The target is a DUF6794 domain-containing protein from Bacteroidota, possibly represented here by a single domain. The binder is a 65-residue minibinder.

Target sequence: MRFVYLQILILTTGTAFSQTTCDKYSIDYVPKNLTDAINYLDCRWTEKDKEEFKIIDENDAVAELHMGTGQGIRNNWGLWEGKKSLYRYFRTKGISHPDDMSSIILTSFHRHLNNKPIDLDGQINYYKNYWKKAREKYYQENRILTEKKKKEYDSYHKGDTVKIEFKLHTKQAYPQIYPVQGHPDLNEKPDCYVIGIVTGKHVRKGTNYTLKIRPIDICGYQKIYWSSIHEKHGDFQVGQEYNFFGLTGFKISKQ

Starting binder sequence: MDFYILLMSDEVEEEIMEEGRKARAILKENDNEEKIFDLVEAVMDKYADDYSDEEIFDVMDEVDD

Backbone model:
Amino acid sequence: MRFVYLQILILTTGTAFSQTTCDKYSIDYVPKNLTDAINYLDCRWTEKDKEEFKIIDENDAVAELHMGTGQGIRNNWGLWEGKKSLYRYFRTKGISHPDDMSSIILTSFHRHLNNKPIDLDGQINYYKNYWKKAREKYYQENRILTEKKKKEYDSYHKGDTVKIEFKLHTKQAYPQIYPVQGHPDLNEKPDCYVIGIVTGKHVRKGTNYTLKIRPIDICGYQKIYWSSIHEKHGDFQVGQEYNFFGLTGFKISKQ
Amino acid sequence: MDFYILLMSDEVEEEIMEEGRKARAILKENDNEEKIFDLVEAVMDKYADDYSDEEIFDVMDEVDD
Repeated sequence: MRFVYLQILILTTGTAFSQTTCDKYSIDYVPKNLTDAINYLDCRWTEKDKEEFKIIDENDAVAELHMGTGQGIRNNWGLWEGKKSLYRYFRTKGISHPDDMSSIILTSFHRHLNNKPIDLDGQINYYKNYWKKAREKYYQENRILTEKKKKEYDSYHKGDTVKIEFKLHTKQAYPQIYPVQGHPDLNEKPDCYVIGIVTGKHVRKGTNYTLKIRPIDICGYQKIYWSSIHEKHGDFQVGQEYNFFGLTGFKISKQ
Repeated sequence: MDFYILLMSDEVEEEIMEEGRKARAILKENDNEEKIFDLVEAVMDKYADDYSDEEIFDVMDEVDD
């Protein structure tokens, strides 16, 4: 016998428990929060799949599904794009990586199937500590660059003229520019220089050195599209003021 | 690796940062998850046409120096 439907259909008083409890969980439904995601999986998975998943050790069970069900969760529930309640729920909890979001969902579902506490605070703390250690390692390994960028940031003042190094790509449907990366493995020879005026500066998140820059020359373009390898993009035009977040990702110099 | 170019006025940036401060104050006072989430959703919806969720969250998460 399939799972006994334990709910009363709210639109009817019948015994179709699964229809009442699980009716909203169509294949296209996007859960709104963690509890909703757990309920979605509980409704959609077969009893065989749930049994097979729940008997595997928690860490192994979640890791095994990372590139299968986990990828489906990330792609189908809008965890890359945002704009949906589930993404915003996790971001509000301090979890910003889609991989961590899908891992929390699957870990929580595994605990649910095994009648264990979800312990969301413990899971969040685990990922916060993981990324804290990763940031510390990155800064320790890149200390010279970070200290150089701090000195560079401190040397900029409102009114300064700066040059920013870009690579121009014209093969696309329209011309676009990409920042020349400061990372050694991604060095590209620049062929487009943006000249701009520093109009302000501030530090975000303690070490994200930010300049406000108004371009006055974009290698001869009045307006051009910019992109990066991190899928950030937008229009970029002479005379408009922009925030250049994260000076370590740009090659900027005084003129 | 948090770098990008963003067209955002000082006024909009400060408004989003202020909402972030409000959310953190609620968390510290009594951890009212529903109230925090409602505040966050309102900010996201207000600026959704102009910015990605990631861009808005990055500004909202900014902590004063």

The site has two parts. Target strands carrying Y242 and F245 meet the binder's short strand, while a basic, helical region around target R88 and R91 meets the binder's second and third helices. All structures and binding effects here are computed, with none measured experimentally.

## Candidate 1: F37Y+F57W+E62L

Binder F37 rests against target S85, R88 and Y89, and F57 against Y87, R88 and R91. Binder E62 forms a salt bridge with R204. The combination is predicted to be neutral and is not kept. The binder shifts: Y37 hydrogen-bonds to S85, W57 meets R91 and T92, and L62 lies against H202 and F245. Gains and losses may cancel.

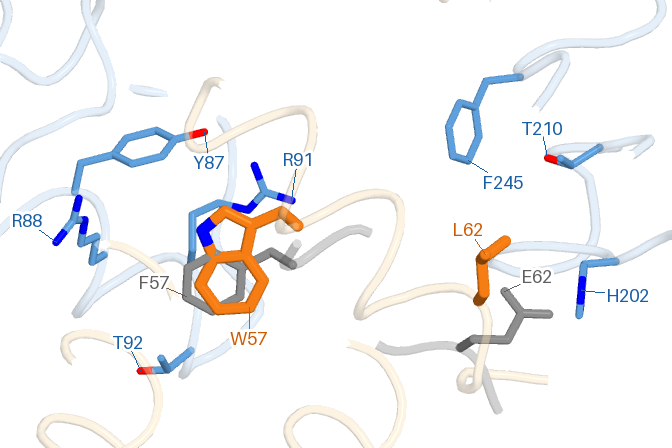
Binder E62L and F57W near target R88, R91, T92, H202 and F245, with old side chains gray, new ones orange and target residues blue. In every panel, a dashed line is a polar contact in that particular model; the discussion ignores those that don't recur across predictions.

## Candidate 2: E41Y

Binder E41, in the second helix, forms a salt bridge with target R88. Tyrosine is predicted to weaken binding, and the complex cannot be modelled reliably. The likely cost is the loss of a negative charge beside the arginine.

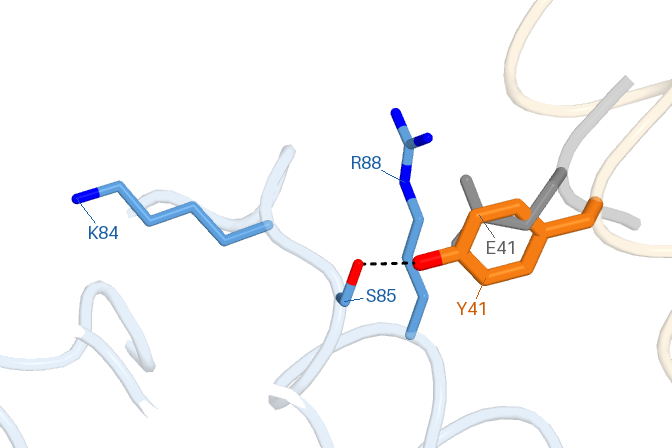
Binder E41Y with target K84, S85 and R88.

## Candidate 3: Y51I+E54Q+F57Y

Binder Y51 grazes target K83, E54 grazes Y87 and R91, and F57 sits against Y87, R88 and R91. This candidate is inferior by the score. Its placement is uncertain, and no single substitution can be blamed.

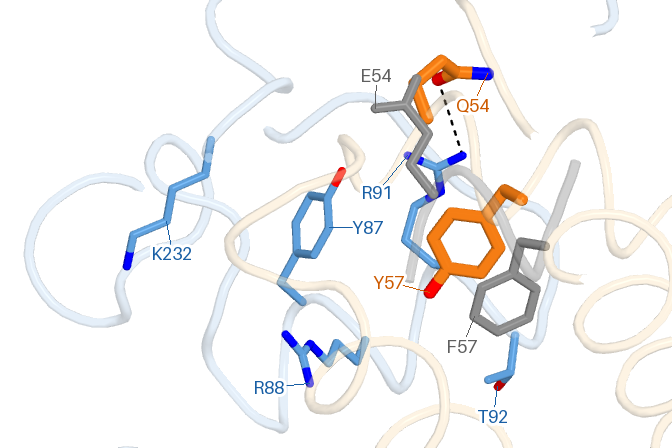
Binder F57Y and E54Q with target Y87, R88 and R91.

## Candidate 4: F3H

Binder F3, in the N-terminal loop, has no lasting contact with the target. Histidine is predicted to be neutral and is not adopted. It also stays clear of the target, which probably explains the indifference.

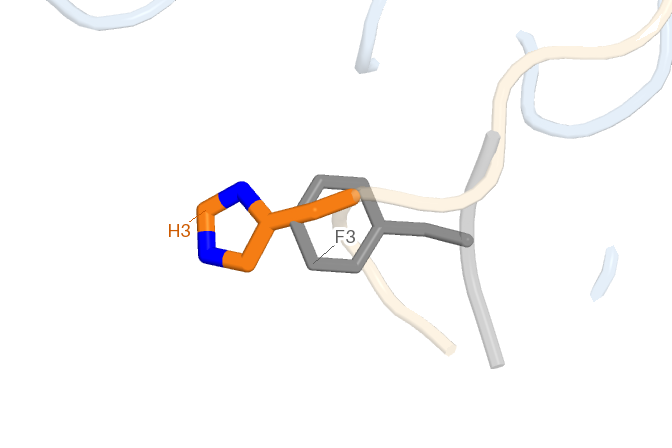
Binder F3H, with no target residue close enough to draw.

## Candidate 5: E33A+E41D+D53V

These binder acids all form salt bridges, E33 with target K93, and E41 and D53 with R88. D53 also hydrogen-bonds to the K83 backbone. The set is predicted to be deleterious and yields no dependable arrangement. Removing two charges and shortening a third plausibly spoils the match to this basic surface.

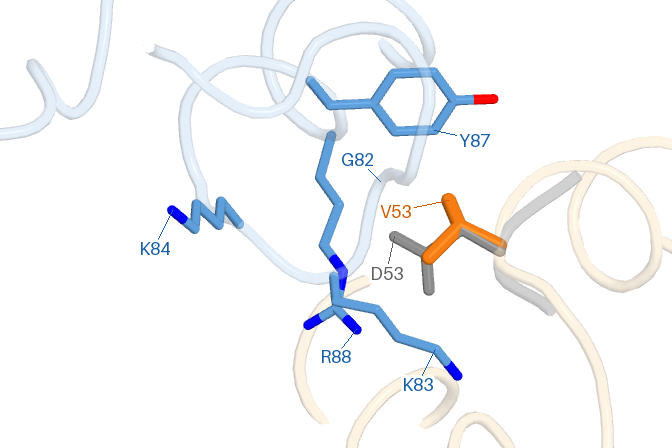
Binder D53V with target K83, Y87 and R88.

## Candidate 6: A48G

Binder A48 hydrogen-bonds through its backbone to target K83. Glycine leaves predicted binding about the same, so alanine stays. That bond and the salt bridge from binder D45 to R88 disappear, but binder D31 pairs with K93 and I36 reaches T92, perhaps compensating.

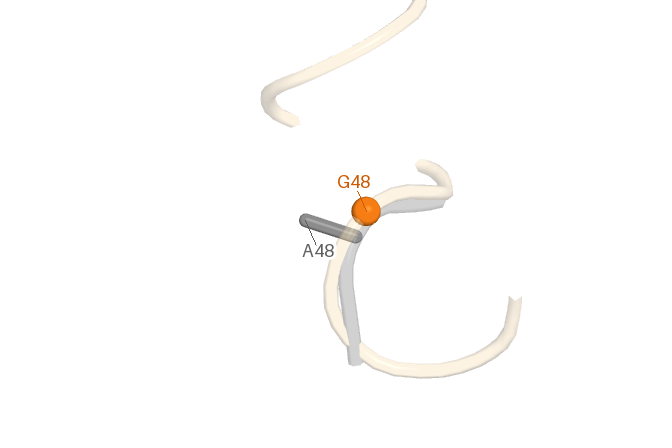
Binder A48G, with no target residue near enough to show.

## Candidate 7: L6F+A48E+F57M

Binder L6 lies against target F245, the A48 backbone bonds to K83, and F57 contacts Y87, R88 and R91. Together the substitutions are predicted to weaken binding. They affect both parts of the site, and without a trustworthy model the cause is unresolved.

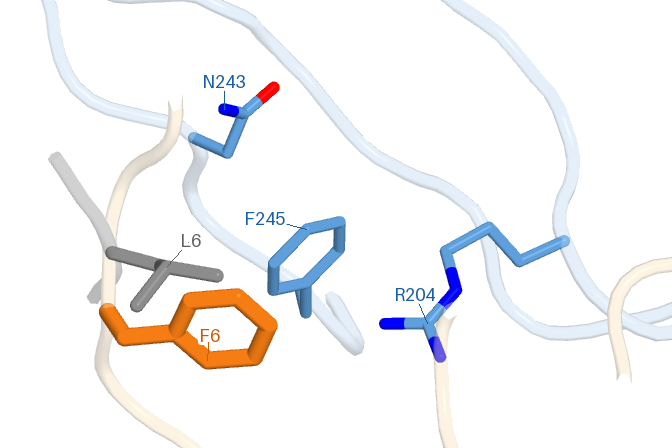
Binder L6F with target R204, N243 and F245.

## Candidate 8: F37L

Binder F37 covers target S85, R88 and Y89. Leucine is predicted to be neutral, and the working design is unchanged. L37 retains only R88, while neighbouring I36 gains T92. An aromatic ring appears dispensable here.

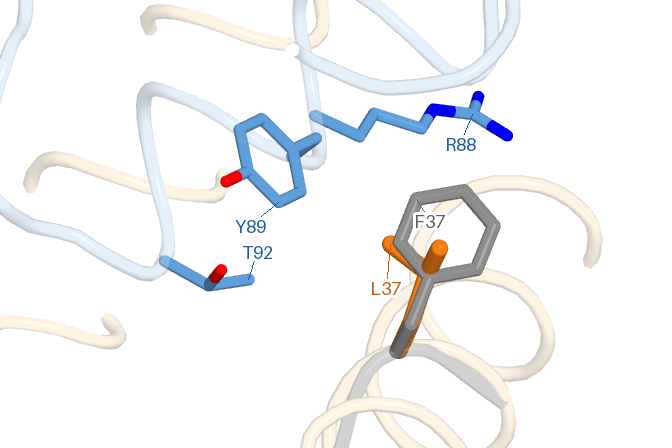
Binder F37L with target R88, Y89 and T92.

## Candidate 9: D10E+F57M+E62D

Binder D10 pairs with target K212 near the like-charged E241, F57 leans on Y87, R88 and R91, and E62 pairs with R204. The candidate is inferior by the score, with no reliable docking. The charges are preserved, so altered reach of the acids or loss of the ring may be responsible.

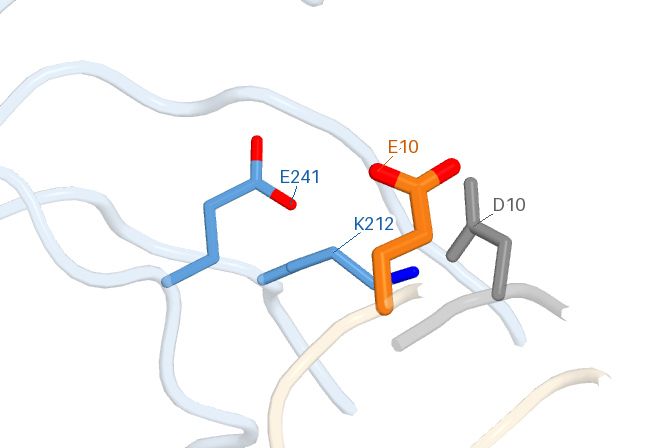
Binder D10E with target K212 and E241.

## Candidate 10: E13V

Binder E13, in the first helix, hydrogen-bonds to target H202. Valine is predicted to strengthen binding greatly, and this becomes the working design. V13 nestles against target N243. A small nonpolar side chain probably fits beside the target's strand better than glutamate, which is costly to withdraw from water.

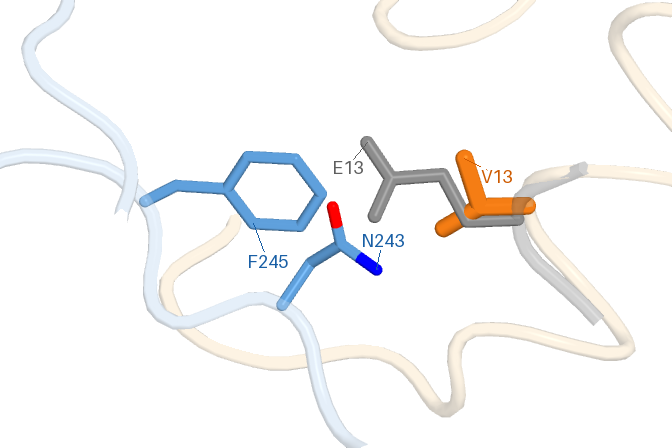
Binder E13V with target N243 and F245.

## Candidate 11: R24S

Binder R24, also in the first helix, sits near the like-charged target K128. Serine is predicted to be deleterious. S24 makes no persistent target contact, and since removing a repulsion should help, the contacts do not explain the result.

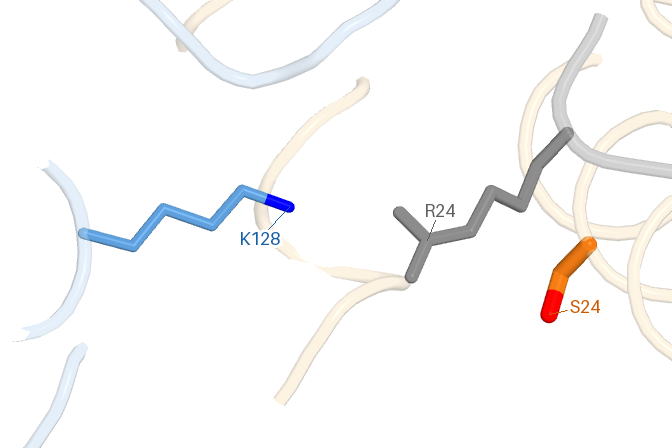
Binder R24S with target K128.

## Candidate 12: E54F

Binder E54, in the third helix, only brushes target Y87 and R91. Phenylalanine is predicted to weaken binding. F54 merely skims those residues and H230, while binder I5 and M8 lose F245 and other N-terminal contacts rearrange. The ring seems to find too little surface to repay the loss of an acid near R91.

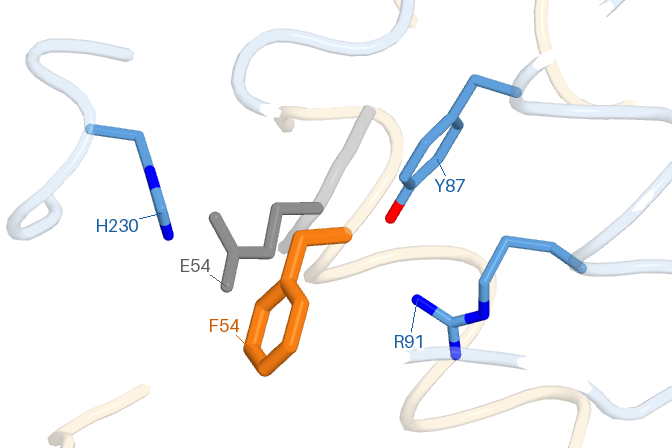
Binder E54F with target Y87, R91 and H230.

## Candidate 13: M8N+D50L+D53W

Binder M8 shares a backbone hydrogen bond with target N243 and touches F245. D50 grazes K232 and H233, while D53 bonds to the K83 backbone and pairs with R88. The set is predicted to be strongly deleterious, and its position on the target is uncertain. Replacing D53 with bulky tryptophan is a plausible cause, though it is not isolated.

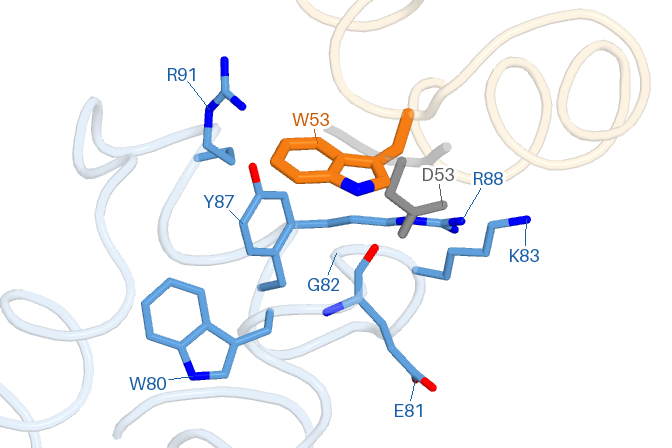
Binder D53W with target K83, Y87, R88 and R91.

## Candidate 14: F37Q+V40Y+Y51S

In the working design, binder F37 meets target S85, V40 meets T92, and Y51 is barely within reach of H233. This candidate is far inferior by the score and gives no credible complex. A polar residue at 37 or crowding at 40 could disturb the fit of the helices.

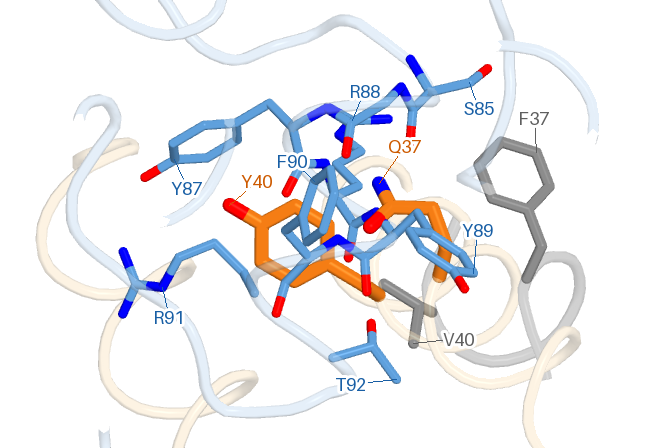
Binder F37Q and V40Y with target S85, R88, Y89 and T92.

## Candidate 15: L6F+D50Q+D65Q

Binder L6 shares a backbone hydrogen bond with target F245 and contacts F250. D50 lightly touches K232 and H233, and D65 lightly touches K128. The combination is predicted to be beneficial and becomes the working design. F6 keeps the backbone bond and rests on F245, Q50 meets W226, and Q65 grazes K205. Added contact with target aromatics may help, but credit cannot be divided, and L6F also appears in the lower-ranked candidate 7.

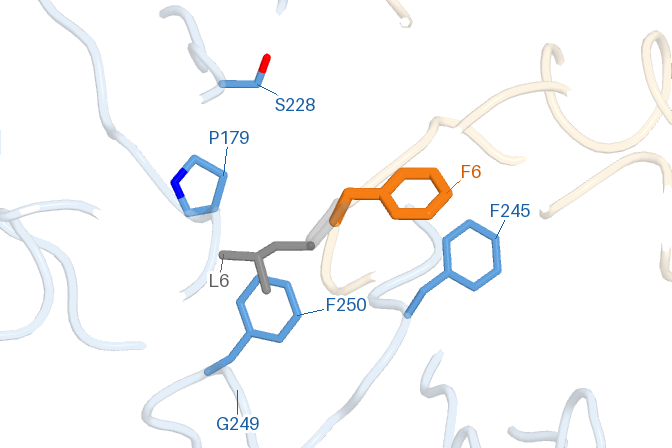
Binder L6F with target F245, G249 and F250.

## Candidate 16: F37M

Binder F37 now makes only glancing contact with target S85, R88 and Y89. Methionine is predicted to strengthen binding and is carried forward. M37 settles against these residues, while binder I36 and V40 gain T92 and E33 leans on K93. Its flexible, unbranched chain may follow this surface better than a ring or leucine does.

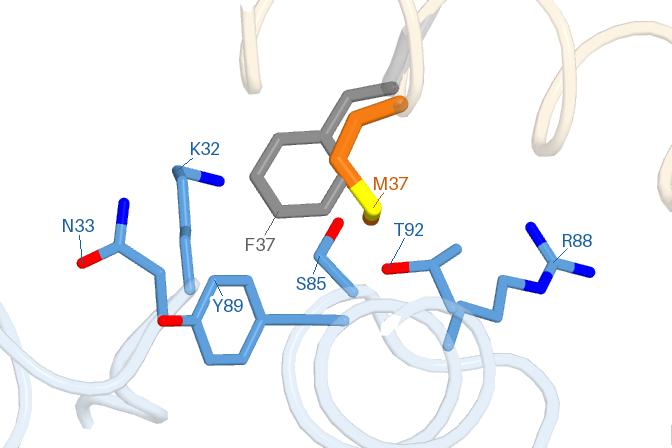
Binder F37M with target S85, R88, Y89 and T92.

## Candidate 17: F6L+L7I+M44A

Binder F6 contacts target F245, L7 sits among W226, F236, Y242 and F244, and M44 lies against R88. The candidate is superior by the score and is adopted. The restored L6 keeps its backbone bond and touches W226 and F245. I7 adds F166, F250 and a backbone hydrogen bond to W226, while A44 scarcely reaches R88. Fuller contact with the aromatic cluster is a likely reason, although no substitution is tested alone.

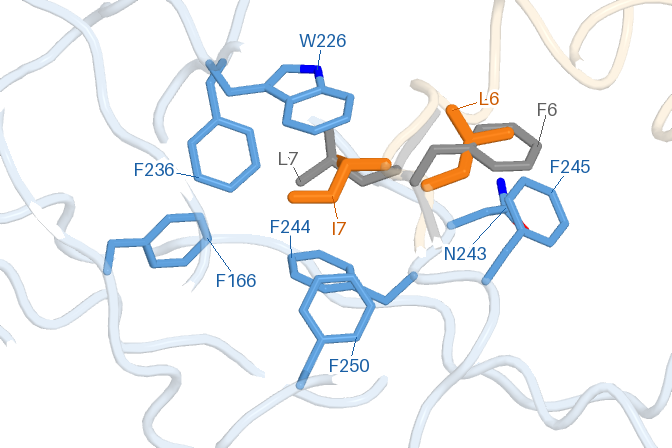
Binder L7I and F6L with target F166, W226, F236, F244, F245 and F250.

## The resulting design

Candidate 17 is the best overall, with a confidently modelled interface and predicted binding far stronger than at the start. It carries L7I+E13V+F37M+M44A+D50Q+D65Q, with position 6 back to leucine.

Final binder sequence: MDFYILIMSDEVVEEIMEEGRKARAILKENDNEEKIMDLVEAVADKYADQYSDEEIFDVMDEVDQ

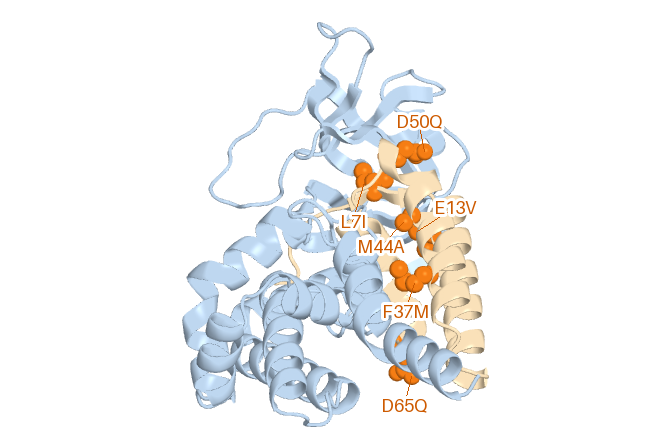
The final complex, with the target pale blue, the binder pale orange and side chains that differ from the start as orange spheres.

## What this target wants

At the target's strands, the predictions favor nonpolar side chains along a backbone-paired binder strand. Binder I5, L6 and I7 cover an aromatic surface that includes target W226, Y242, F245 and F250. The backbones of binder 6, 8 and 10 bond to target F245, N243 and E241, and D10 pairs with K212. The clearest single preference is valine over glutamate at binder 13, beside N243 and F245.

At the basic region, they favor acids surrounding nonpolar contacts. Binder E41, D45 and D53 pair with target R88, E33 with K93, D58 and D61 with R91, and E62 with R204. Flexible methionine suits binder 37, supported by I36 and V40 against T92 and F57 against R88 and R91.

The predictions argue against aromatic replacements for binder E41 or E54, and against serine at 24. Replacing D53 or F57 also warrants caution, though that evidence comes only from combined substitutions.